# Nanobody design against deoxynucleoside monophosphate kinase

This site on deoxynucleoside monophosphate kinase poses a problem of mixed charge. Arginines and lysines sit among acidic side chains, so a binder group that pairs with one residue can end up beside another that repels it. Nonpolar surface lies in between, on a helix and in nearby loops.

Target sequence: MSDRLIIGLAGYARSGKNEAAEALVQYGWRQAAFADKLKDFLYALDPLIPGHWGAGNLRLRKLVDSAGWDYAKVTYPEVRALLQRAGTEAGRKVLGENVWVDALFREHADAPALVITDVRFPNEARAVSEQGGVLIRVERPGTGPARDRAGRVHESEVALDGWAYDHTLVNDGSVRDLHLKLYGVADLVQLSQV

Starting nanobody: EVQLVESGGGVVQPGGSLRLSCAASGSFLRGSVLAWYRQAPGKQRELVALISTDGDIHSADSVKGRFTISRVNAKDTVYLQMNSLRPEDTALYYCYMDTDDDGDDFEYWGQGTLVTVSS

Here is the predicted structure of the unmutated complex.
């Protein structure tokens, strides 16, 4: 159906994109992230993860099933390293920049309303627009691009600086304030589909 | 810039209690993975307790039933309630935050607060 609703959220780390998306999920929108397909890929691959501090090796799937991705990424350095290497070095560089984009849209082709929380690169922004979606930048005053412990800014933080977003939401208040702003934009998006 | 500042450490007798606080600035706690780590002299740093982004709590076996991690998002503060303290809990305790932004994660560490359990 060509009338489905797609919103892509962009912005620096800690801008509040996932908080904003919660407003739409409460309205029945499906939430997705391009990174979800990367996680699905690694889950299916089920690699052996080296233990640390005397712990034995274990399989990624068992670790994630028992403790979740957050615990796995924080407590097992190889998990974070695998996500980084598989996402960019193996995925985007070997299989093509749209590998995760195509996987996301294939999985959610039947969703009448979809919000994507991690639009970070020009190819991702173009893909949202080509699907008839709306790009929204979430800005939190006083934040800039996130830096790693060496002070370096990852390309994904700045790749969309200067992009022609359809809307910009300023996250300068409560979570409720942010939700109300996003509801207003979503209503406009729905009306524009008439 | 994100900064994490721990407080609440000190000297306490075995069986006593302490509550550690970690104040965050420059970021929301909401949407982050939060944790406490500790490092005793001559040992490697170890996880004590963690709150995932969806609220699930994980604790090291050595502290289960005695230590409780919690957060108050309105104050941008994470806590570690430590009860029934033992001499082996003596360590420098570090606050940890990982901003879970679906594409890139950024890790932040506090400077640490010392807990000494001795008679």
């Amino acid at each position: 159906m060509s009338d489905r609703l797609i919103i892509g959220l962009a912005g620096y780390a800690r801008s509040g994109k996932n908080e904003a998306a919660e407003a739409l999920v409460q309205y029945g929108w499906r939430q997705a992230a391009f990174a979800d397909k990367l996680k699905d890929f690694l889950y299916a691959l089920d690699p052996l993860i080296p233990g640390h501090w005397g712990a034995g090796n274990l399989r990624l799937r068992k670790l994630v099933d028992s403790a979740g991705w957050d615990y796995a990424k924080v407590t097992y350095p190889e998990v974070r390293a695998l996500l980084q290497r598989a996402g960019t070095e193996a995925g985007r560089k070997v299989l093509g920049e749209n590998v995760w984009v195509d996987a996301l849209f294939r999985e959610h082709a039947d969703a009448p309303a979809l919000v994507i929380t991690d639009v970070r690169f020009p190819n991702e922004a173009r893909a949202v627009s080509e699907q008839g979606g709306v790009l929204i930048r979430v800005e939190r005053p006083g934040t800039g691009p996130a830096r790693d412990r060496a002070g370096r800014v990852h390309e994904s933080e700045v790749a969309l600086d200067g992009w022609a977003y359809d809307h910009t939401l300023v996250n300068d208040g409560s979570v409720r304030d942010l939700h109300l702003k996003l509801y207003g934009v979503a209503d406009l998006v729905q009306l524009s589909q008439v | 810039e994100v900064q994490l500042v721990e407080s609440g450490g000190g000297v306490v007798q075995p069986g006593g209690s302490l509550r550690l606080s970690c104040a965050a600035s420059g970021s929301f706690l909401r949407g982050s993975v939060l944790a406490w780590y500790r490092q005793a002299p001559g040992k490697q740093r170890e996880l004590v307790a963690l709150i995932s982004t969806d609220g699930d709590i994980h604790s090291a076996d050595s502290v289960k039933g005695r230590f409780t991690i919690s957060r108050v998002n309105a104050k941008d503060t994470v806590y570690l309630q430590m009860n029934s303290l033992r001499p082996e809990d003596t360590a420098l305790y570090y606050c940890y935050m990982d901003t879970d932004d679906d594409g890139d994660d950024f890790e932040y560490w506090g400077q640490g607060t010392l807990v000494t359990v001795s008679s």

Numbering is sequential along each chain, with no antibody scheme. All structures and binding outcomes here are predictions, with no measurements behind them.

Initially, the binder's CDR1 lies near target R14, E19 and R140, CDR2 meets the helix bearing target D70, Y71 and V74, and an acidic CDR3 faces target K73, R80 and R120. Each candidate changes the template, meaning the best design so far, and is compared with it.

## G31N/T99I

On this prediction, G31N/T99I would make binding stronger. Both original residues barely reach the target. In CDR1, N31 now hydrogen-bonds to target E19, while in CDR3 the more hydrophobic I99 packs against target A13 and R14. Either could explain the gain, and both enter the template.

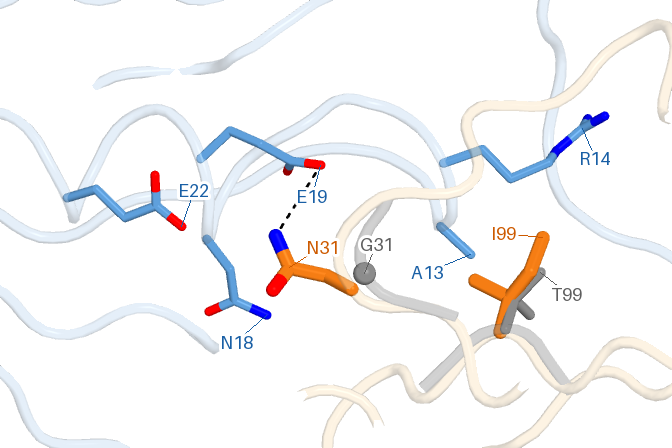
T99I and G31N near target A13, R14, N18, E19 and E22, with old side chains gray, new ones orange and target residues blue. Throughout, dashed lines are the polar contacts of just the one model drawn; the text counts only contacts that most of the models share.

## Y96F/I99G/D100N/E107I

The predicted outcome of Y96F/I99G/D100N/E107I is a loss of target engagement. F96 still rests on target V74, but G99 gives up the packing on target A13 and R14. Neutralizing binder D100 and E107 removes their salt bridges to target K73 and R80, respectively. Those losses probably outweigh any relief of repulsion between binder D100 and target D70.

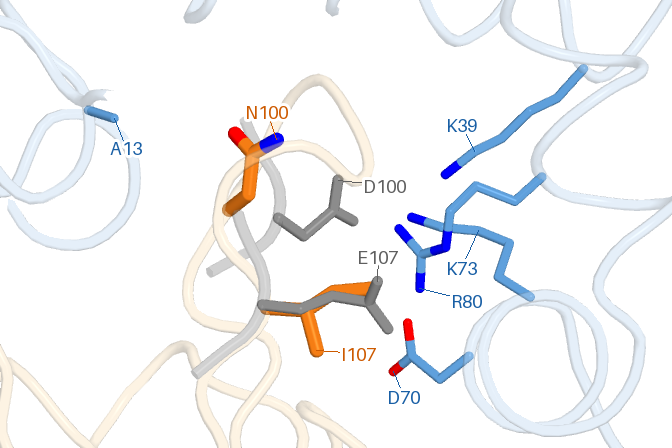
D100N and E107I with target A13, K39, D70, K73 and R80.

## I99L/G103L

At a first pass, I99L/G103L seems binding-neutral in the model. L103 adds packing on target R120 and a backbone hydrogen bond to target Q84. However, L99 keeps target R14 without A13, and binder D101 loses its salt bridge to target K17. Gains and losses may cancel, and the template stays.

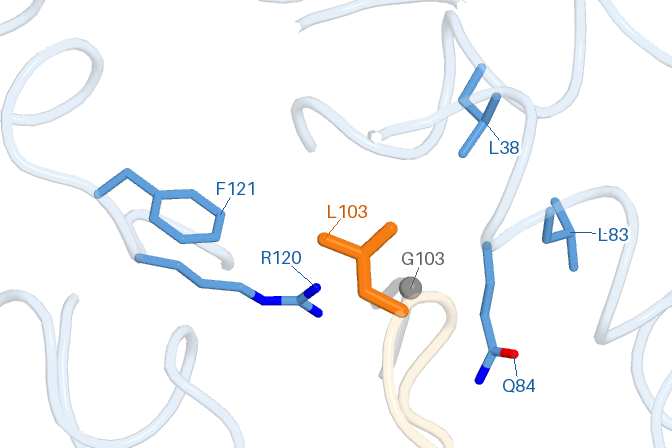
G103L with target L38, L83, Q84, R120 and F121.

## S27Y/R30Q/D101Q

S27Y/R30Q/D101Q is expected to lower affinity. Y27 gains packing on target R14, but Q30 abandons the arginine's salt bridge to target E22 and its packing on E19 and V175. Q101 retains only target A13, losing the links to K17 and R120. The added aromatic contact apparently cannot compensate.

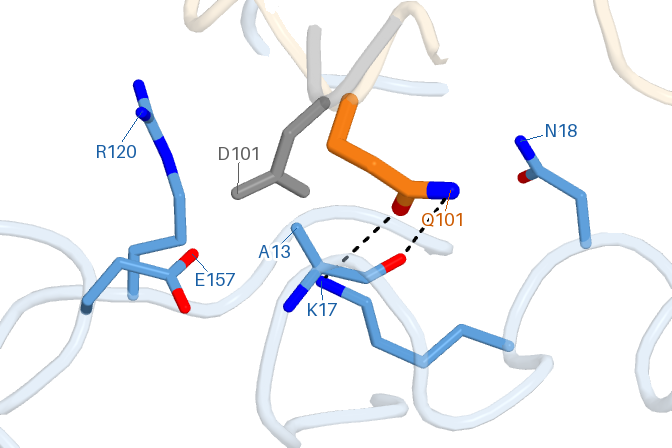
D101Q with target A13, K17, N18, R120 and E157.

## L50A/S52A/Y96F

As modelled, L50A/S52A/Y96F would make binding far weaker. In the template, binder L50 covers target Y71 and V74, S52 meets target D70, and Y96 also rests on V74. The candidate has no reliable docked arrangement, so its contacts cannot be read. Trimming leucine from a hydrophobic patch is a plausible cause, though not an isolated one.

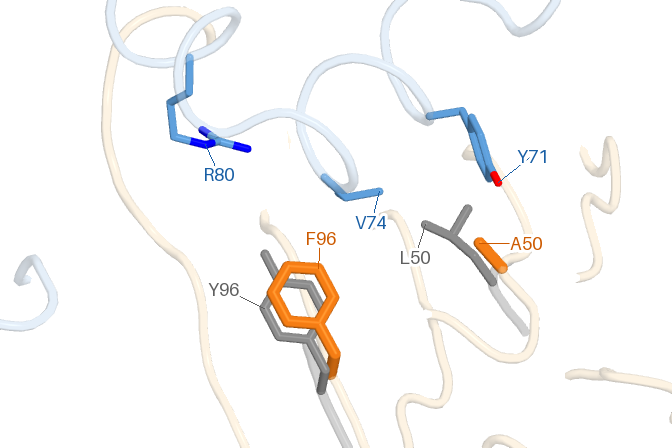
L50A and Y96F with target Y71, V74 and R80.

## D101H/D104G/F106V

For D101H/D104G/F106V, the computed result is poorer engagement. H101 loses the salt bridge to target K17. G104 gives up the one to target R120, along with hydrogen bonds to H154 and S156. V106 touches target R147 instead of spanning A13, A146 and E157 as phenylalanine does. CDR3 seems to lose polar and nonpolar support together.

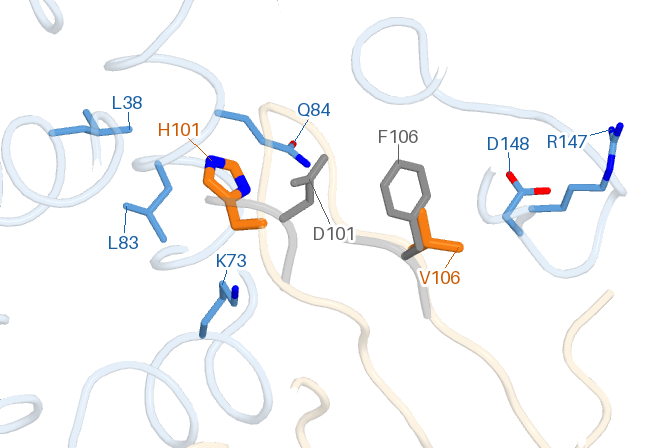
D101H and F106V with target L38, K73, L83, Q84, R147 and D148, the old binder laid onto the new pose.

## D101N/G103L/D104H

A quick reading of the prediction suggests that D101N/G103L/D104H helps binding. N101 trades the salt bridge to target K17 for a further hydrogen bond to R120, and no longer puts a negative charge beside target E157. L103 packs on target L83 and bonds through its backbone to Q84. H104 keeps packing and hydrogen bonding with target H154, while binder D102 takes over the salt bridge to R120.

Thinning out the loop's acids while preserving polar contacts may be what helps. All three changes join the template.

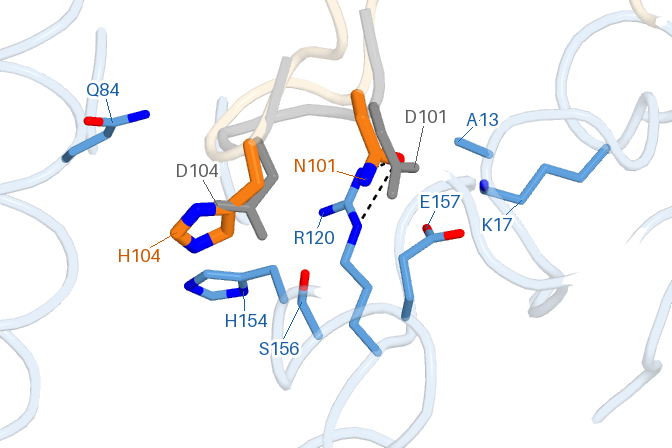
D101N and D104H with target A13, K17, Q84, R120, H154, S156 and E157.

## V33I/T53S

V33I/T53S is expected to reduce affinity. I33 in CDR1 still contacts target D70 and V74. S53 in CDR2 preserves the hydrogen bonds to D70 but loses threonine's packing, and binder L50 slips off target Y71. Although contacts appear elsewhere, the fit against this helix seems sensitive to shifts as small as a methyl group.

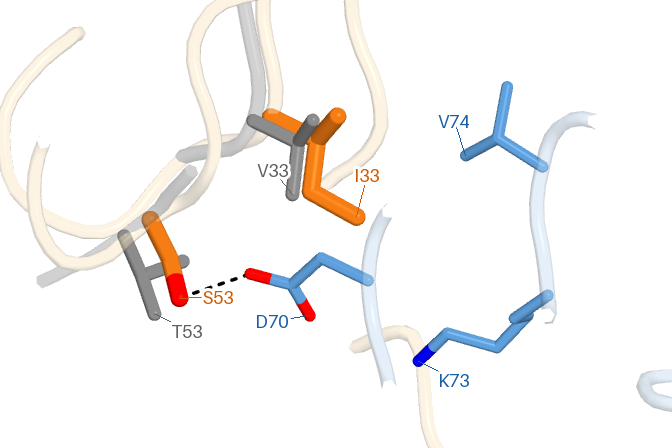
V33I and T53S with target D70, K73 and V74.

## F28A/H58Y

By this prediction, F28A/H58Y would weaken binding. Binder F28 lies against target G16, E19 and R140, a surface that alanine can hardly reach. In CDR2, Y58 keeps target Y71 but loses histidine's packing and hydrogen bond at target A67. Either loss could be responsible.

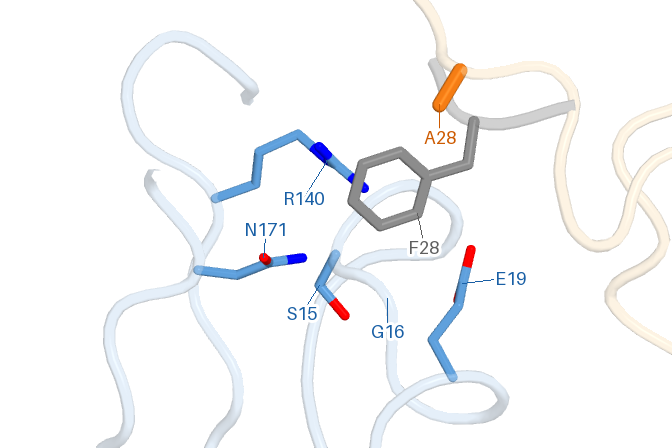
F28A with target S15, G16, E19, R140 and N171.

## F28N/V33L/I99F/D100Q

The modelled effect of F28N/V33L/I99F/D100Q is a large loss of engagement. N28 only grazes the surface the ring covers, F99 loses target A13, and Q100 forfeits the salt bridge to target K73 without finding another steady partner. L33 keeps valine's contacts. The damage probably accumulates across CDR1 and CDR3.

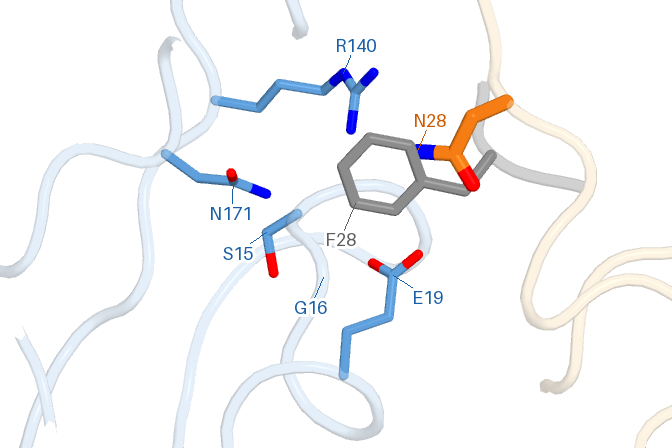
F28N with target S15, G16, E19, R140 and N171.

## L50M/T53P/Y96H

On a first look, L50M/T53P/Y96H seems to hurt predicted binding badly. M50 still covers target Y71 and V74, but H96 almost leaves V74. Proline has neither a backbone NH nor a hydroxyl, and P53 loses threonine's hydrogen bonds to target D70. A loosened hold on this helix is the likely explanation.

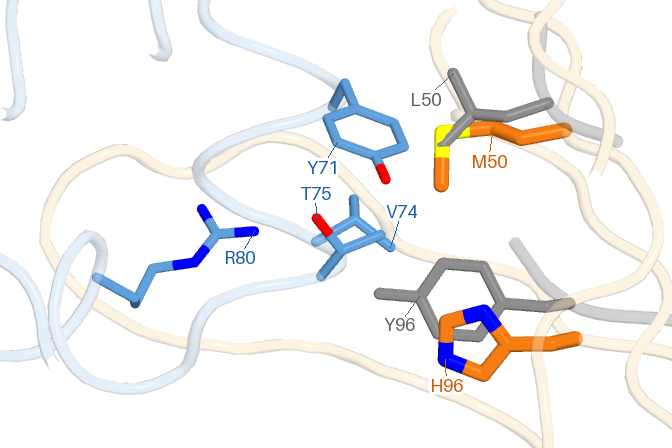
L50M and Y96H with target Y71, V74, T75 and R80.

## R30K/D98Y/F106E

R30K/D98Y/F106E is expected to bring affinity down. K30 keeps the salt bridge to target E22 but not the packing on E19. Y98 exchanges a salt bridge to target R80 for broader packing. E106 pairs with target R14, yet gives up the ring's contacts with A13, R147 and E157. The new charge pair apparently does not make up for these losses.

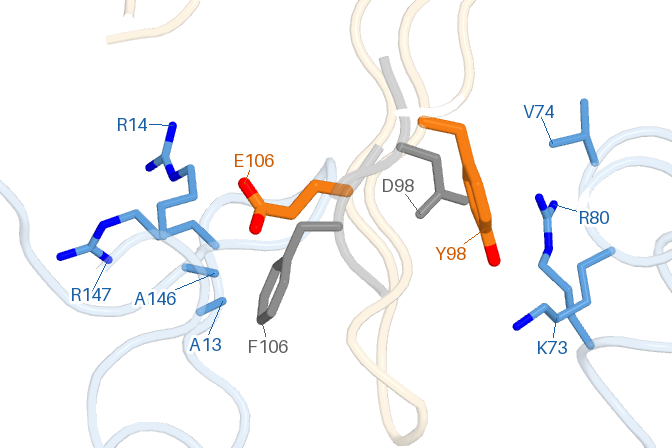
F106E and D98Y with target A13, R14, K73, V74, R80, A146 and R147.

## S52A/I99L/D105K/E107D

On this prediction, S52A/I99L/D105K/E107D would strengthen binding. A52 still meets target D70, and L99 packs on target A13 and R14. K105 gives up salt bridges to target K73 and R80, instead hydrogen-bonding to the backbone of V74 and packing along R80 despite their like charges. The shorter acid at 107 switches its salt bridge from target R80 to R149. Binder F28 and N31 also gain contacts.

The benefit may lie in this redistribution, and all four changes are carried forward. The tolerance of S52A here also points toward L50A in the earlier L50A/S52A/Y96F loss.

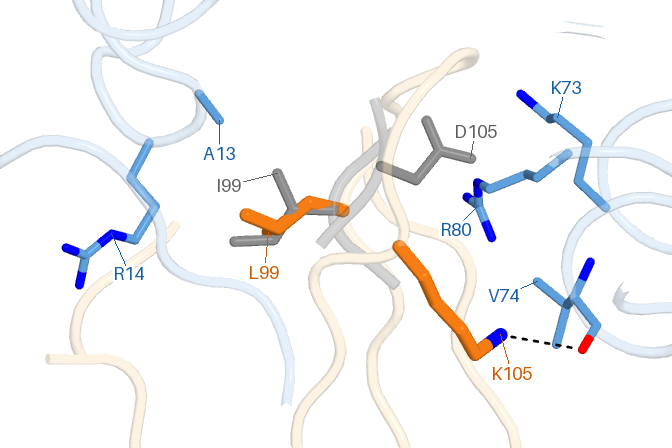
D105K and I99L with target A13, R14, K73, V74 and R80.

## S27F/H58K/K105R/F106D

The computed outcome of S27F/H58K/K105R/F106D is reduced engagement. F27 gains target R140, and K58 moves its hydrogen bond from the backbone of target A67 to that of S66. R105 loses the bond to target V74 and sits near the like charge of R149. D106 retains only target A146 from phenylalanine's broad footprint, which again suggests that the ring matters.

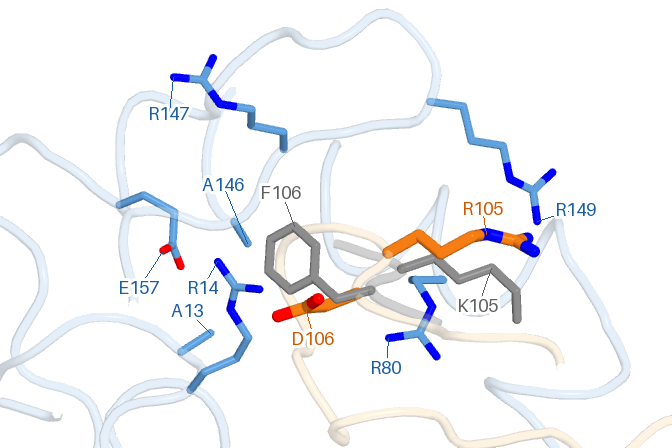
F106D and K105R with target A13, R14, R80, A146, R147, R149 and E157.

## F28V/N101Y/D102Q

In brief, F28V/N101Y/D102Q seems to hurt binding in the model. V28 touches target R14 but vacates the patch formed by G16, E19, R140, N171 and V175. Y101 swaps a backbone bond to target R80 for contacts with A13, R120 and E157. Q102 hydrogen-bonds to target D118 but loses salt bridges to K39 and K73. The new contacts appear to be worth less than the old.

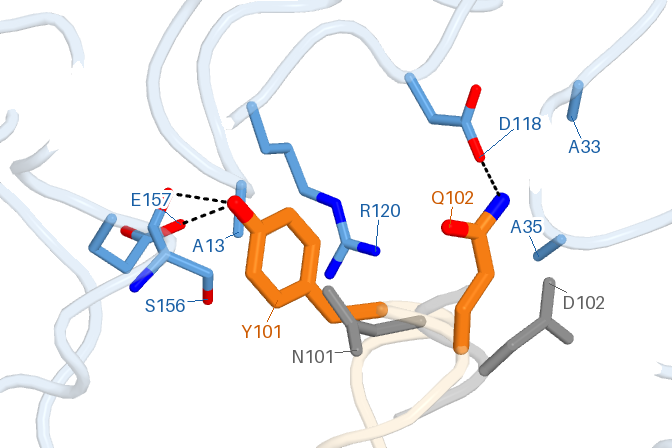
D102Q and N101Y with target A13, A33, A35, D118, R120, S156 and E157.

## G26I/R30Y/N101D/Y108W

G26I/R30Y/N101D/Y108W is expected to leave affinity about intact. I26 stays peripheral, while W108 packs on target R14. Y30 loses the salt bridge to target E22 but preserves packing on E19 and V175. D101 keeps the backbone bond to target R80 and adds a salt bridge to R120. These trades seem to balance, so the template stays.

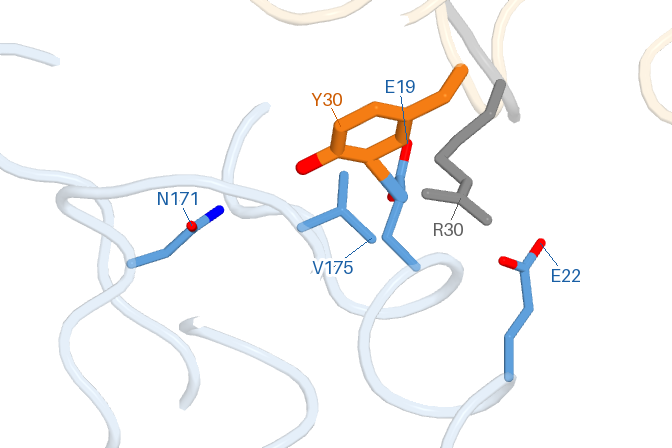
R30Y with target E19, E22, N171 and V175.

## What the predictions favor

The best design is the candidate from S52A/I99L/D105K/E107D. Relative to the start, it carries G31N/S52A/T99L/D101N/G103L/D104H/D105K/E107D and is predicted to bind far better, with a confidently modelled interface.

Final nanobody: EVQLVESGGGVVQPGGSLRLSCAASGSFLRNSVLAWYRQAPGKQRELVALIATDGDIHSADSVKGRFTISRVNAKDTVYLQMNSLRPEDTALYYCYMDLDNDLHKFDYWGQGTLVTVSS

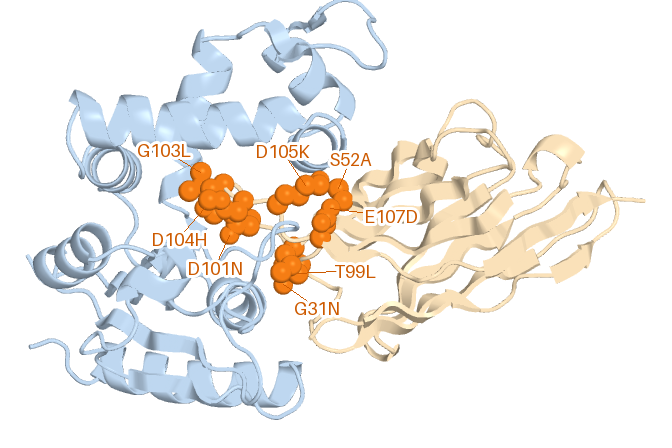
The final complex, with the target pale blue, the binder pale orange and side chains that differ from the start as orange spheres.

Because every candidate combines changes, preferences at single positions are inferences. The predictions favor phenylalanine at binder 28, against target G16, E19 and R140, and at 106, against the target's A146–D148 loop. Along the target's D70–V74 helix, they favor retaining binder V33, L50, H58 and Y96, with T53 hydrogen-bonding to D70. Leucine or isoleucine suits binder 99, beside target A13 and R14, and leucine suits 103, beside target L83.

Around target E19 and E22, the models favor a hydrogen-bonding asparagine at binder 31 and a side chain at 30 that packs broadly, such as arginine or tyrosine. In CDR3, they favor aspartates at 98, 100, 102 and 107 to meet target R80, K73, K39 and R149. Binder 101 does best with a short asparagine or aspartate, while histidine at 104 and lysine at 105 supply hydrogen bonds without more negative charge.

The changes to avoid, on these predictions, are replacing either phenylalanine with a smaller or polar residue, trimming L50, putting proline at 53, neutralizing D100 or D102, and adding bulk at 101.